Q: A lone tryptophan stands out in this mostly helical, glutamine-rich site on ribosomal RNA large subunit methyltransferase H from Delftia acidovorans. What does a nanobody need there?

The target is: MKLLIVAVGQHVPDWAQTAYDDYAKRFPPELKVELKAVKTEPRGSKTVETLYAAERKRIEAAIPRGTRIVVLDERGTNLTTKALAQRLQGWQLEGDDVALIIGGPDGLDPAFRQAAHERIRLSDLTLPHAMVRVLLIEQLYRAWSVNAGHPYHRE

The starting nanobody is: EVQLVESGGGLVQPGGSLTLSCAASGFTVRLATMAWYRQAPGKKRELVAFITRAGYINYMDSVKGRFTISRDNAKNSVYLQMNSLRAEDTAVYYCAAAKLGSPPASWGQGTLVTVSS

Folding the sequences together gives this model.
Amino acid sequence: MKLLIVAVGQHVPDWAQTAYDDYAKRFPPELKVELKAVKTEPRGSKTVETLYAAERKRIEAAIPRGTRIVVLDERGTNLTTKALAQRLQGWQLEGDDVALIIGGPDGLDPAFRQAAHERIRLSDLTLPHAMVRVLLIEQLYRAWSVNAGHPYHRE
Amino acid sequence: EVQLVESGGGLVQPGGSLTLSCAASGFTVRLATMAWYRQAPGKKRELVAFITRAGYINYMDSVKGRFTISRDNAKNSVYLQMNSLRAEDTAVYYCAAAKLGSPPASWGQGTLVTVSS
């Protein structure tokens, strides 16, 4: 199966890119993880609704048809590591490719969020935007390691 | 040779109960993720429940609280206890086995469950 991470923000600090790449290379061939970073909409004098609409268009263009859309949303279902591992196994068993969506600094368009197939949150903490993709890839690898019995999950 | 044989299907009244069984041969159920799927007439096959190698369990929302998946490693078998059955649960139920990170590689032939007055 494919896990597609669609993240708003093409430029992240080197520490974030380094951390992301370290985890991305660890995934087994049967669980392919890909990142599509889309452009942040410049604020200027635009309304937040204009920013949402522009970023939504870029997100939707990055998602293949028939892909299950899962948004990271602070109001989403709070998943423990065990719950995320169970959900990952479920996606694999359902035979879906999955897109995991990380919004821009101002969040995701509310209508897009509500239309998504699933809404999850990985933490109740407020995090720097660049750290969210690093947390996500690390937690996906940890979830895989729980399911596989790989020693990583005990670290 | 890997084989999965489902049994326990039948006709049952709404609100009734059934236990489906899946006997496995050619592999050890303890080492696989085991799942139940169902396919109603004219509909796509859907995942009902699974139990992972580590013992984690998940259910589709519509069966949560009514169905229970379990595994008996000594009998090399997986079960689906179905309670409070509804007409919408009418389907052919399939047992499937998957290695982690892969789609189900082995399927049973199915057992029919009919929920009707």

A: Individual mutants give clues, but all structures and effects here come from a prediction model, and real binding may differ. Numbering runs sequentially along each chain, with no antibody scheme.

Q: What does R30S+I57T+K99P, a substitution in each CDR, do to the starting nanobody?

A: The old residues have no assignable contacts, because the start cannot be placed reliably on the target. The mutant is expected to be a stronger binder and becomes the working design. T57 grazes target Q86, while S30 and P99 make no lasting contact. Proline may stiffen CDR3, but no single substitution can take the credit.

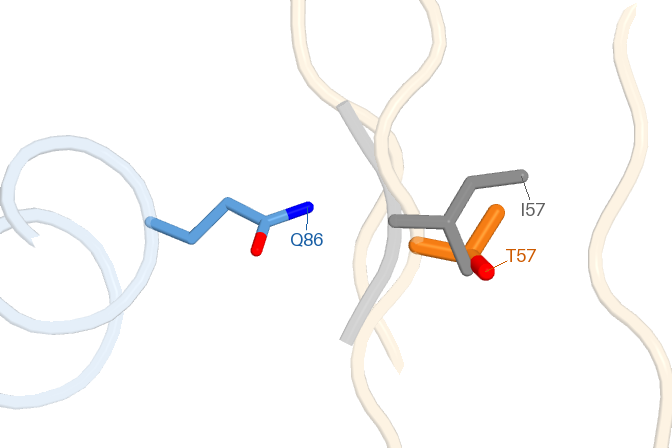
I57T beside target Q86, with the old side chain gray, the new one orange and target residues blue. Here and below, any dashes link polar atoms that lie close in one sampled model; only those that persist from model to model count as bonds in the text.

Q: A98 in CDR3 lightly touches target L93. What about A98M?

A: It is predicted to be highly damaging. No dependable binding arrangement remains, which suggests there is too little room for methionine's long side chain.

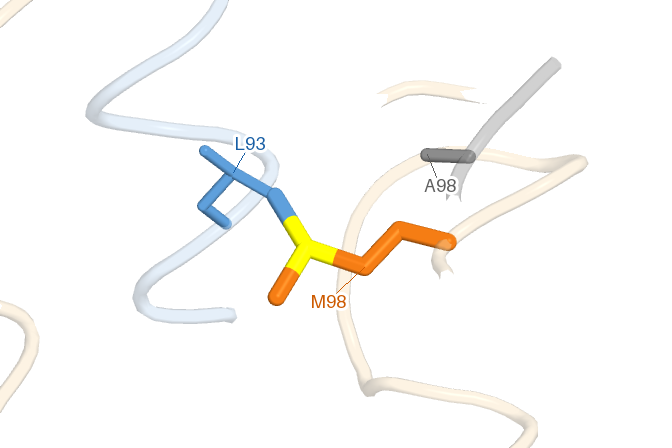
A98M beside target L93.

Q: And Y56H+G101L+P103T?

A: Y56 in CDR2 rests against target K82 and Q86. In CDR3, the G101 backbone hydrogen-bonds to target Q89, and P103 lies against target E30. The mutant is expected to be a much weaker binder. Its placement becomes uncertain, and this combination cannot show which substitution is responsible.

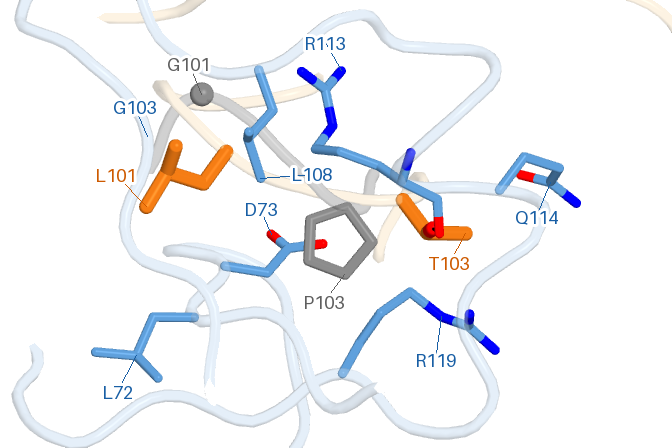
G101L+P103T, with the old binder laid onto the new pose, near target L72, D73, G103, L108, R113, Q114 and R119.

Q: R53 in CDR2 hydrogen-bonds to the backbone of target A148. How does R53I fare?

A: It is predicted to be tolerated, with no real gain, so R53 stays. I53 only brushes target N147. Meanwhile, binder N58 meets target Q86, and the G101 backbone bond moves from target Q89 to Q92. These adjustments may offset the lost arginine bond.

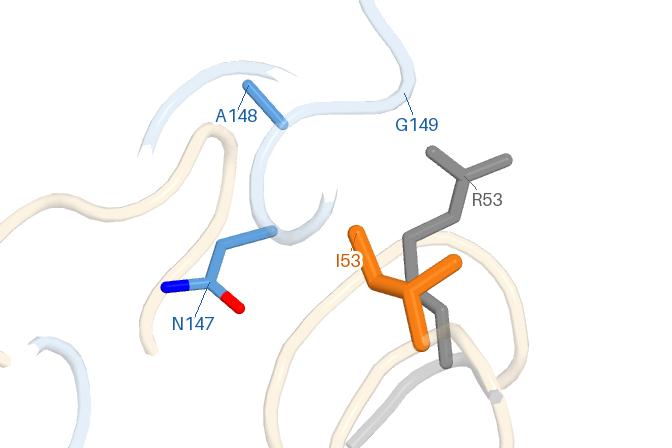
R53I beside target N147, A148 and G149.

Q: What about G101L alone, at the glycine whose backbone bonds to target Q89?

A: That is computed to be strongly unfavorable, and the nanobody loses any well-defined position. This substitution could therefore account for the earlier triple's result. The loop probably needs a small or flexible residue to bring its backbone close to the target.

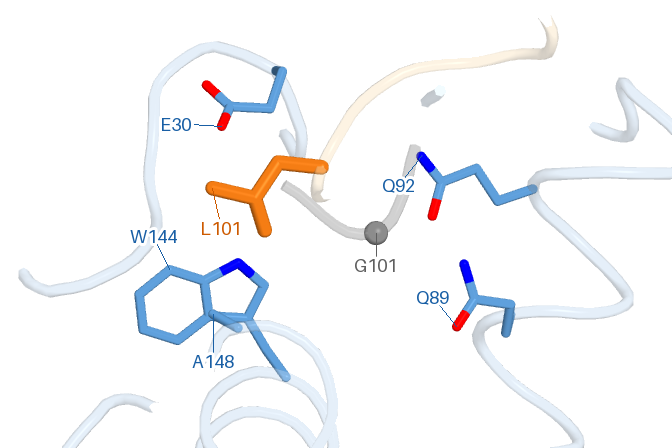
G101L among target E30, Q89, Q92, W144 and A148.

Q: P103K replaces the CDR3 proline lying against target E30. What follows?

A: It is predicted to be advantageous and joins the working design. K103 merely skims target Q92, but the backbones of binder G101 and S102 now bond to target Q92 and Q89 respectively, and R53 settles against target A148. Removing the rigid proline plausibly lets the loop meet these glutamines better, and their amides can both donate and accept hydrogen bonds.

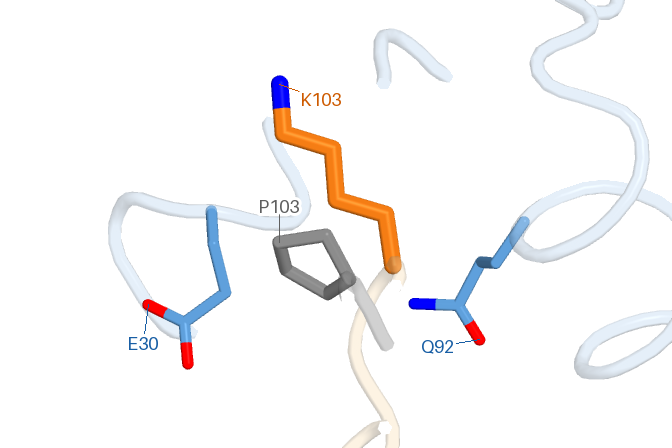
P103K beside target E30 and Q92.

Q: L31S+A54G+A105D changes a residue in each CDR, none in steady contact with the target. Does it matter?

A: The mutant is expected to be a weaker binder. The new residues also stay off the target, yet binder T33, F50 and Y56 lose packing against target Q89, G90 and K82 respectively. New hydrogen bonds elsewhere apparently do not compensate. The effect seems indirect, perhaps through loop shape.

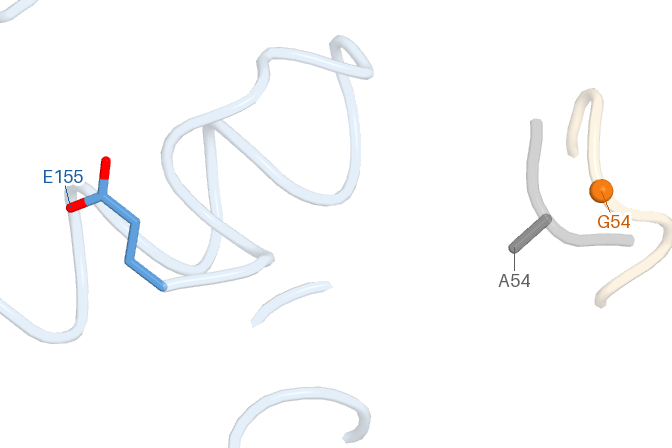
A54G with target E155.

Q: What about L31S+R53I+A54G? Of these, only R53 engages the target, bonding to and resting against A148.

A: The combination is computed to be unfavorable. I53 makes only glancing contact with target N147 and A148, and the S102 backbone loses its bond to target Q89. The lost bonds may contribute, though the substitutions cannot be separated here.

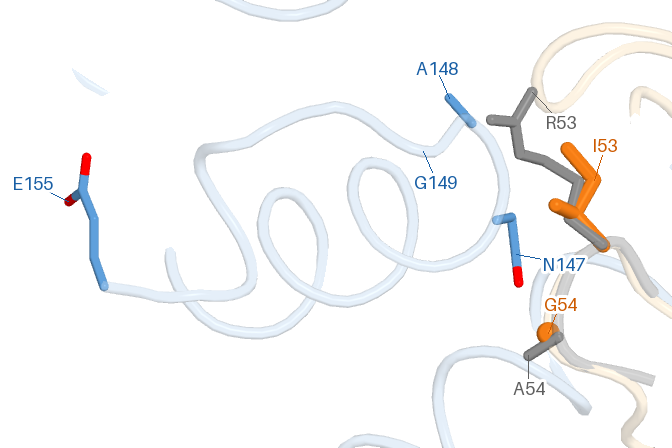
R53I+A54G with target N147, A148, G149 and E155.

Q: R53I+A54G+N58G lies wholly in CDR2, and again only R53 has a steady partner, target A148. What happens?

A: It is predicted to be tolerated, about level with the working design, and is not carried forward. Both I53 and G54 form backbone-to-backbone bonds with target N147, and G58 grazes target Q86, but Y56 leaves target K82 and Q86. A more flexible loop appears to trade one edge of the site for the other.

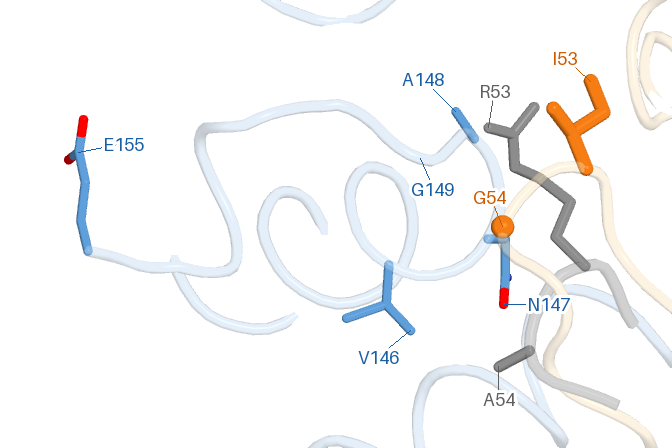
R53I+A54G with target V146, N147, A148, G149 and E155.

Q: How about T33L+R53H+K103N?

A: T33 in CDR1 bonds to and lies against target Q89, R53 does likewise with target A148, and K103 skims target Q92. Replacing them is predicted to be damaging. L33 contacts target Q89 and L93, but its side chain cannot hydrogen-bond, and H53 only brushes target N147. N103 gains a bond to the backbone of target E30. Losing the threonine and arginine bonds may outweigh the gains.

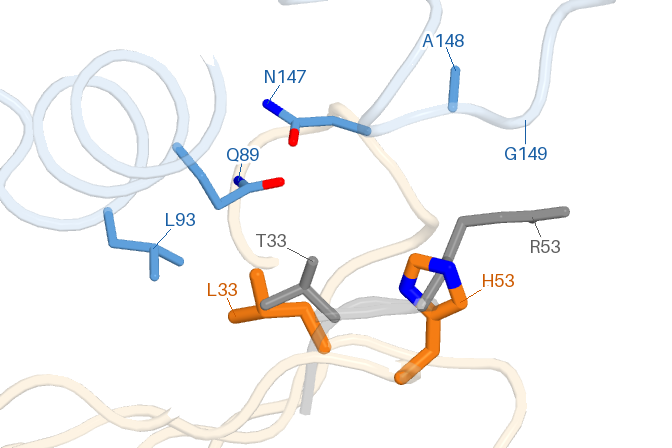
T33L+R53H with target Q89, L93, N147, A148 and G149.

Q: What does A54G do by itself, given that this alanine has no lasting target contact?

A: It is computed to be unfavorable. G54 makes no steady contact either, but R53 loses its packing against target A148, and S102 its bond to target Q89. Alanine may restrain CDR2 usefully, although the level result with R53I+A54G+N58G shows that context matters.

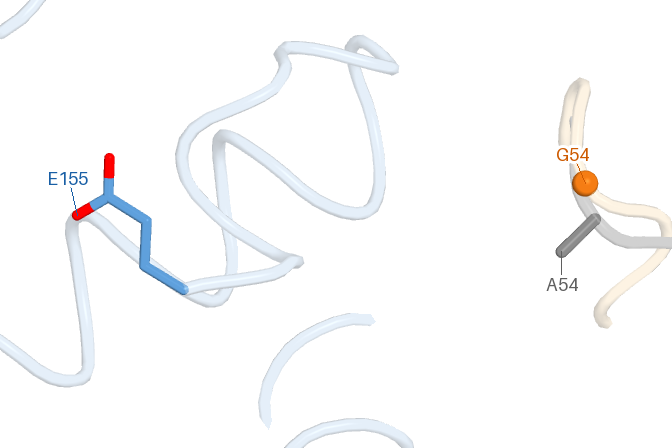
A54G with target E155.

Q: The backbone of L100 in CDR3 bonds to the target's tryptophan, W144. What about L100F?

A: This mutant is expected to be a slightly stronger binder and becomes the working design. F100 lightly touches target W144, N147 and A148 without that bond, and binder A35 gains contact with target L93. The ring may subtly reseat the nanobody, but the contacts offer no firm explanation.

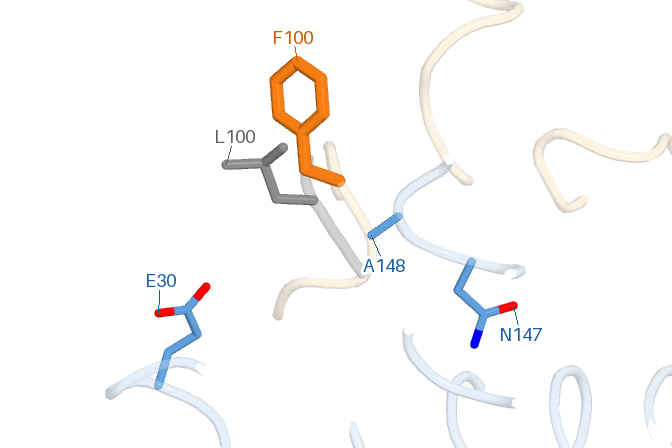
L100F near target E30, N147 and A148.

Q: And A54G+F100L+A105D?

A: F100 has those light contacts, while neither alanine has a steady one. The set is predicted to be severely damaging. L100 now just reaches target E30, A35 leaves target L93, and the G101 and S102 backbones lose their bonds to target Q92 and Q89. Undoing a slight gain seems insufficient to explain this, so the other substitutions probably contribute.

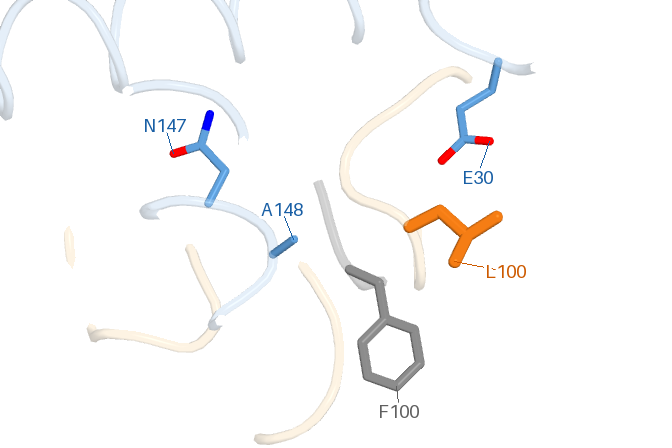
F100L near target E30, N147 and A148.

Q: What comes of R53A+F100S+G101S?

A: Beforehand, R53 rests against target A148, F100 grazes the patch around it, and the G101 backbone bonds to target Q92 and N147. A far weaker binder is expected. The serines do form hydrogen bonds, S100 with target Q89 and N147, and S101 with target Q92 and W144. However, A53 loses touch with the target, A35 leaves target L93, and F50 and S102 lose their contacts with target Q89. Added polar bonds seemingly cannot replace that fit.

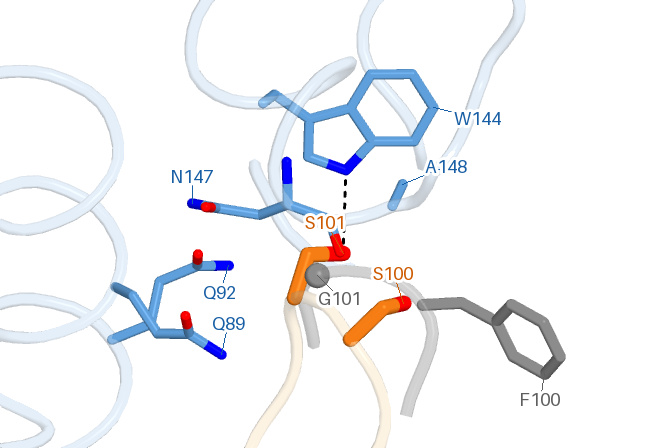
F100S+G101S among target Q89, Q92, W144, N147 and A148.

Q: How does R53I fare in the present working design, where the arginine lies against target A148?

A: Here it is computed to be unfavorable. I53 only brushes target N147, and no contacts are gained elsewhere. The shorter, branched side chain may be acceptable only when neighboring residues adjust, as they do in the earlier background.

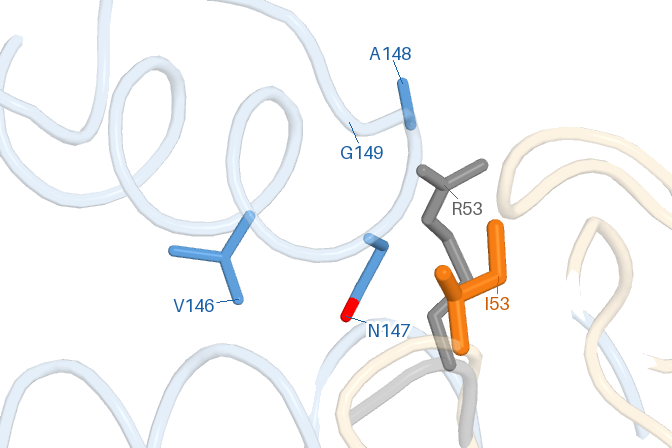
R53I beside target V146, N147, A148 and G149.

Q: A105 in CDR3 has no steady target partner. What about A105S?

A: It is predicted to be tolerated without benefit, so alanine stays. S105 also stays off the target, which may explain the indifference, although binder A35 loses contact with target L93.

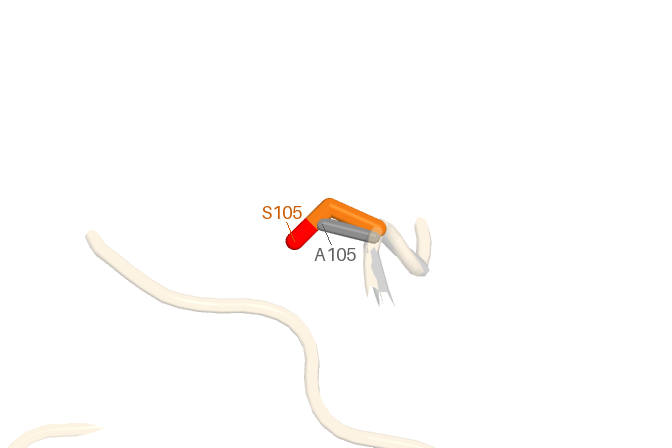
A105S, with no target residue close enough to be drawn.

Q: Which design comes out best overall?

A: The one carrying R30S+I57T+K99P+L100F+P103K. It is expected to be a much stronger binder than the start, with moderate confidence in its modelled interface.

Its sequence is: EVQLVESGGGLVQPGGSLTLSCAASGFTVSLATMAWYRQAPGKKRELVAFITRAGYTNYMDSVKGRFTISRDNAKNSVYLQMNSLRAEDTAVYYCAAAPFGSKPASWGQGTLVTVSS

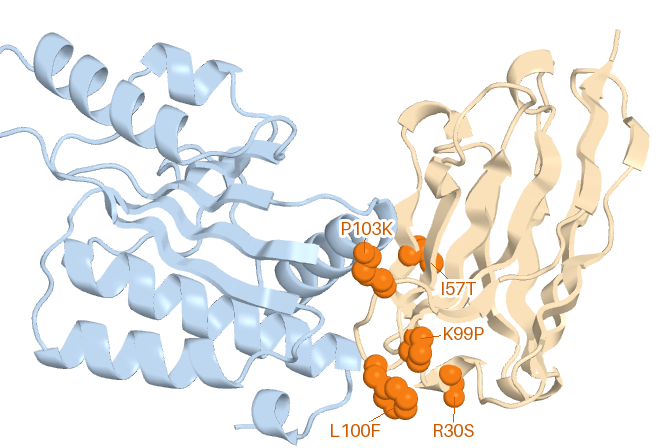
The whole final complex, with the target pale blue, the binder pale orange and side chains that differ from the start as orange spheres.

Q: So what does this target want from a binder?

A: The predictions favor nonpolar cover for target L93, supplied by binder A35, L47, F50 and P104, with framework Y37 bonding to that leucine's backbone. Around it, they favor hydrogen bonds to the target's glutamines: binder T33 and the S102 backbone to Q89, the T57 backbone to Q86, and the G101 backbone to Q92. G101 also pairs with the backbone of target N147. At the edges, aromatic Y56 lies against target K82 and Q86, and the long R53 reaches target A148.

In the binder's CDR3, they favor a small residue at 98, glycine at 101, lysine over proline at 103 and, slightly, phenylalanine over leucine at 100. They disfavor bulk at 98 or 101 and, in most settings, glycine at 54 or a shorter side chain at 53.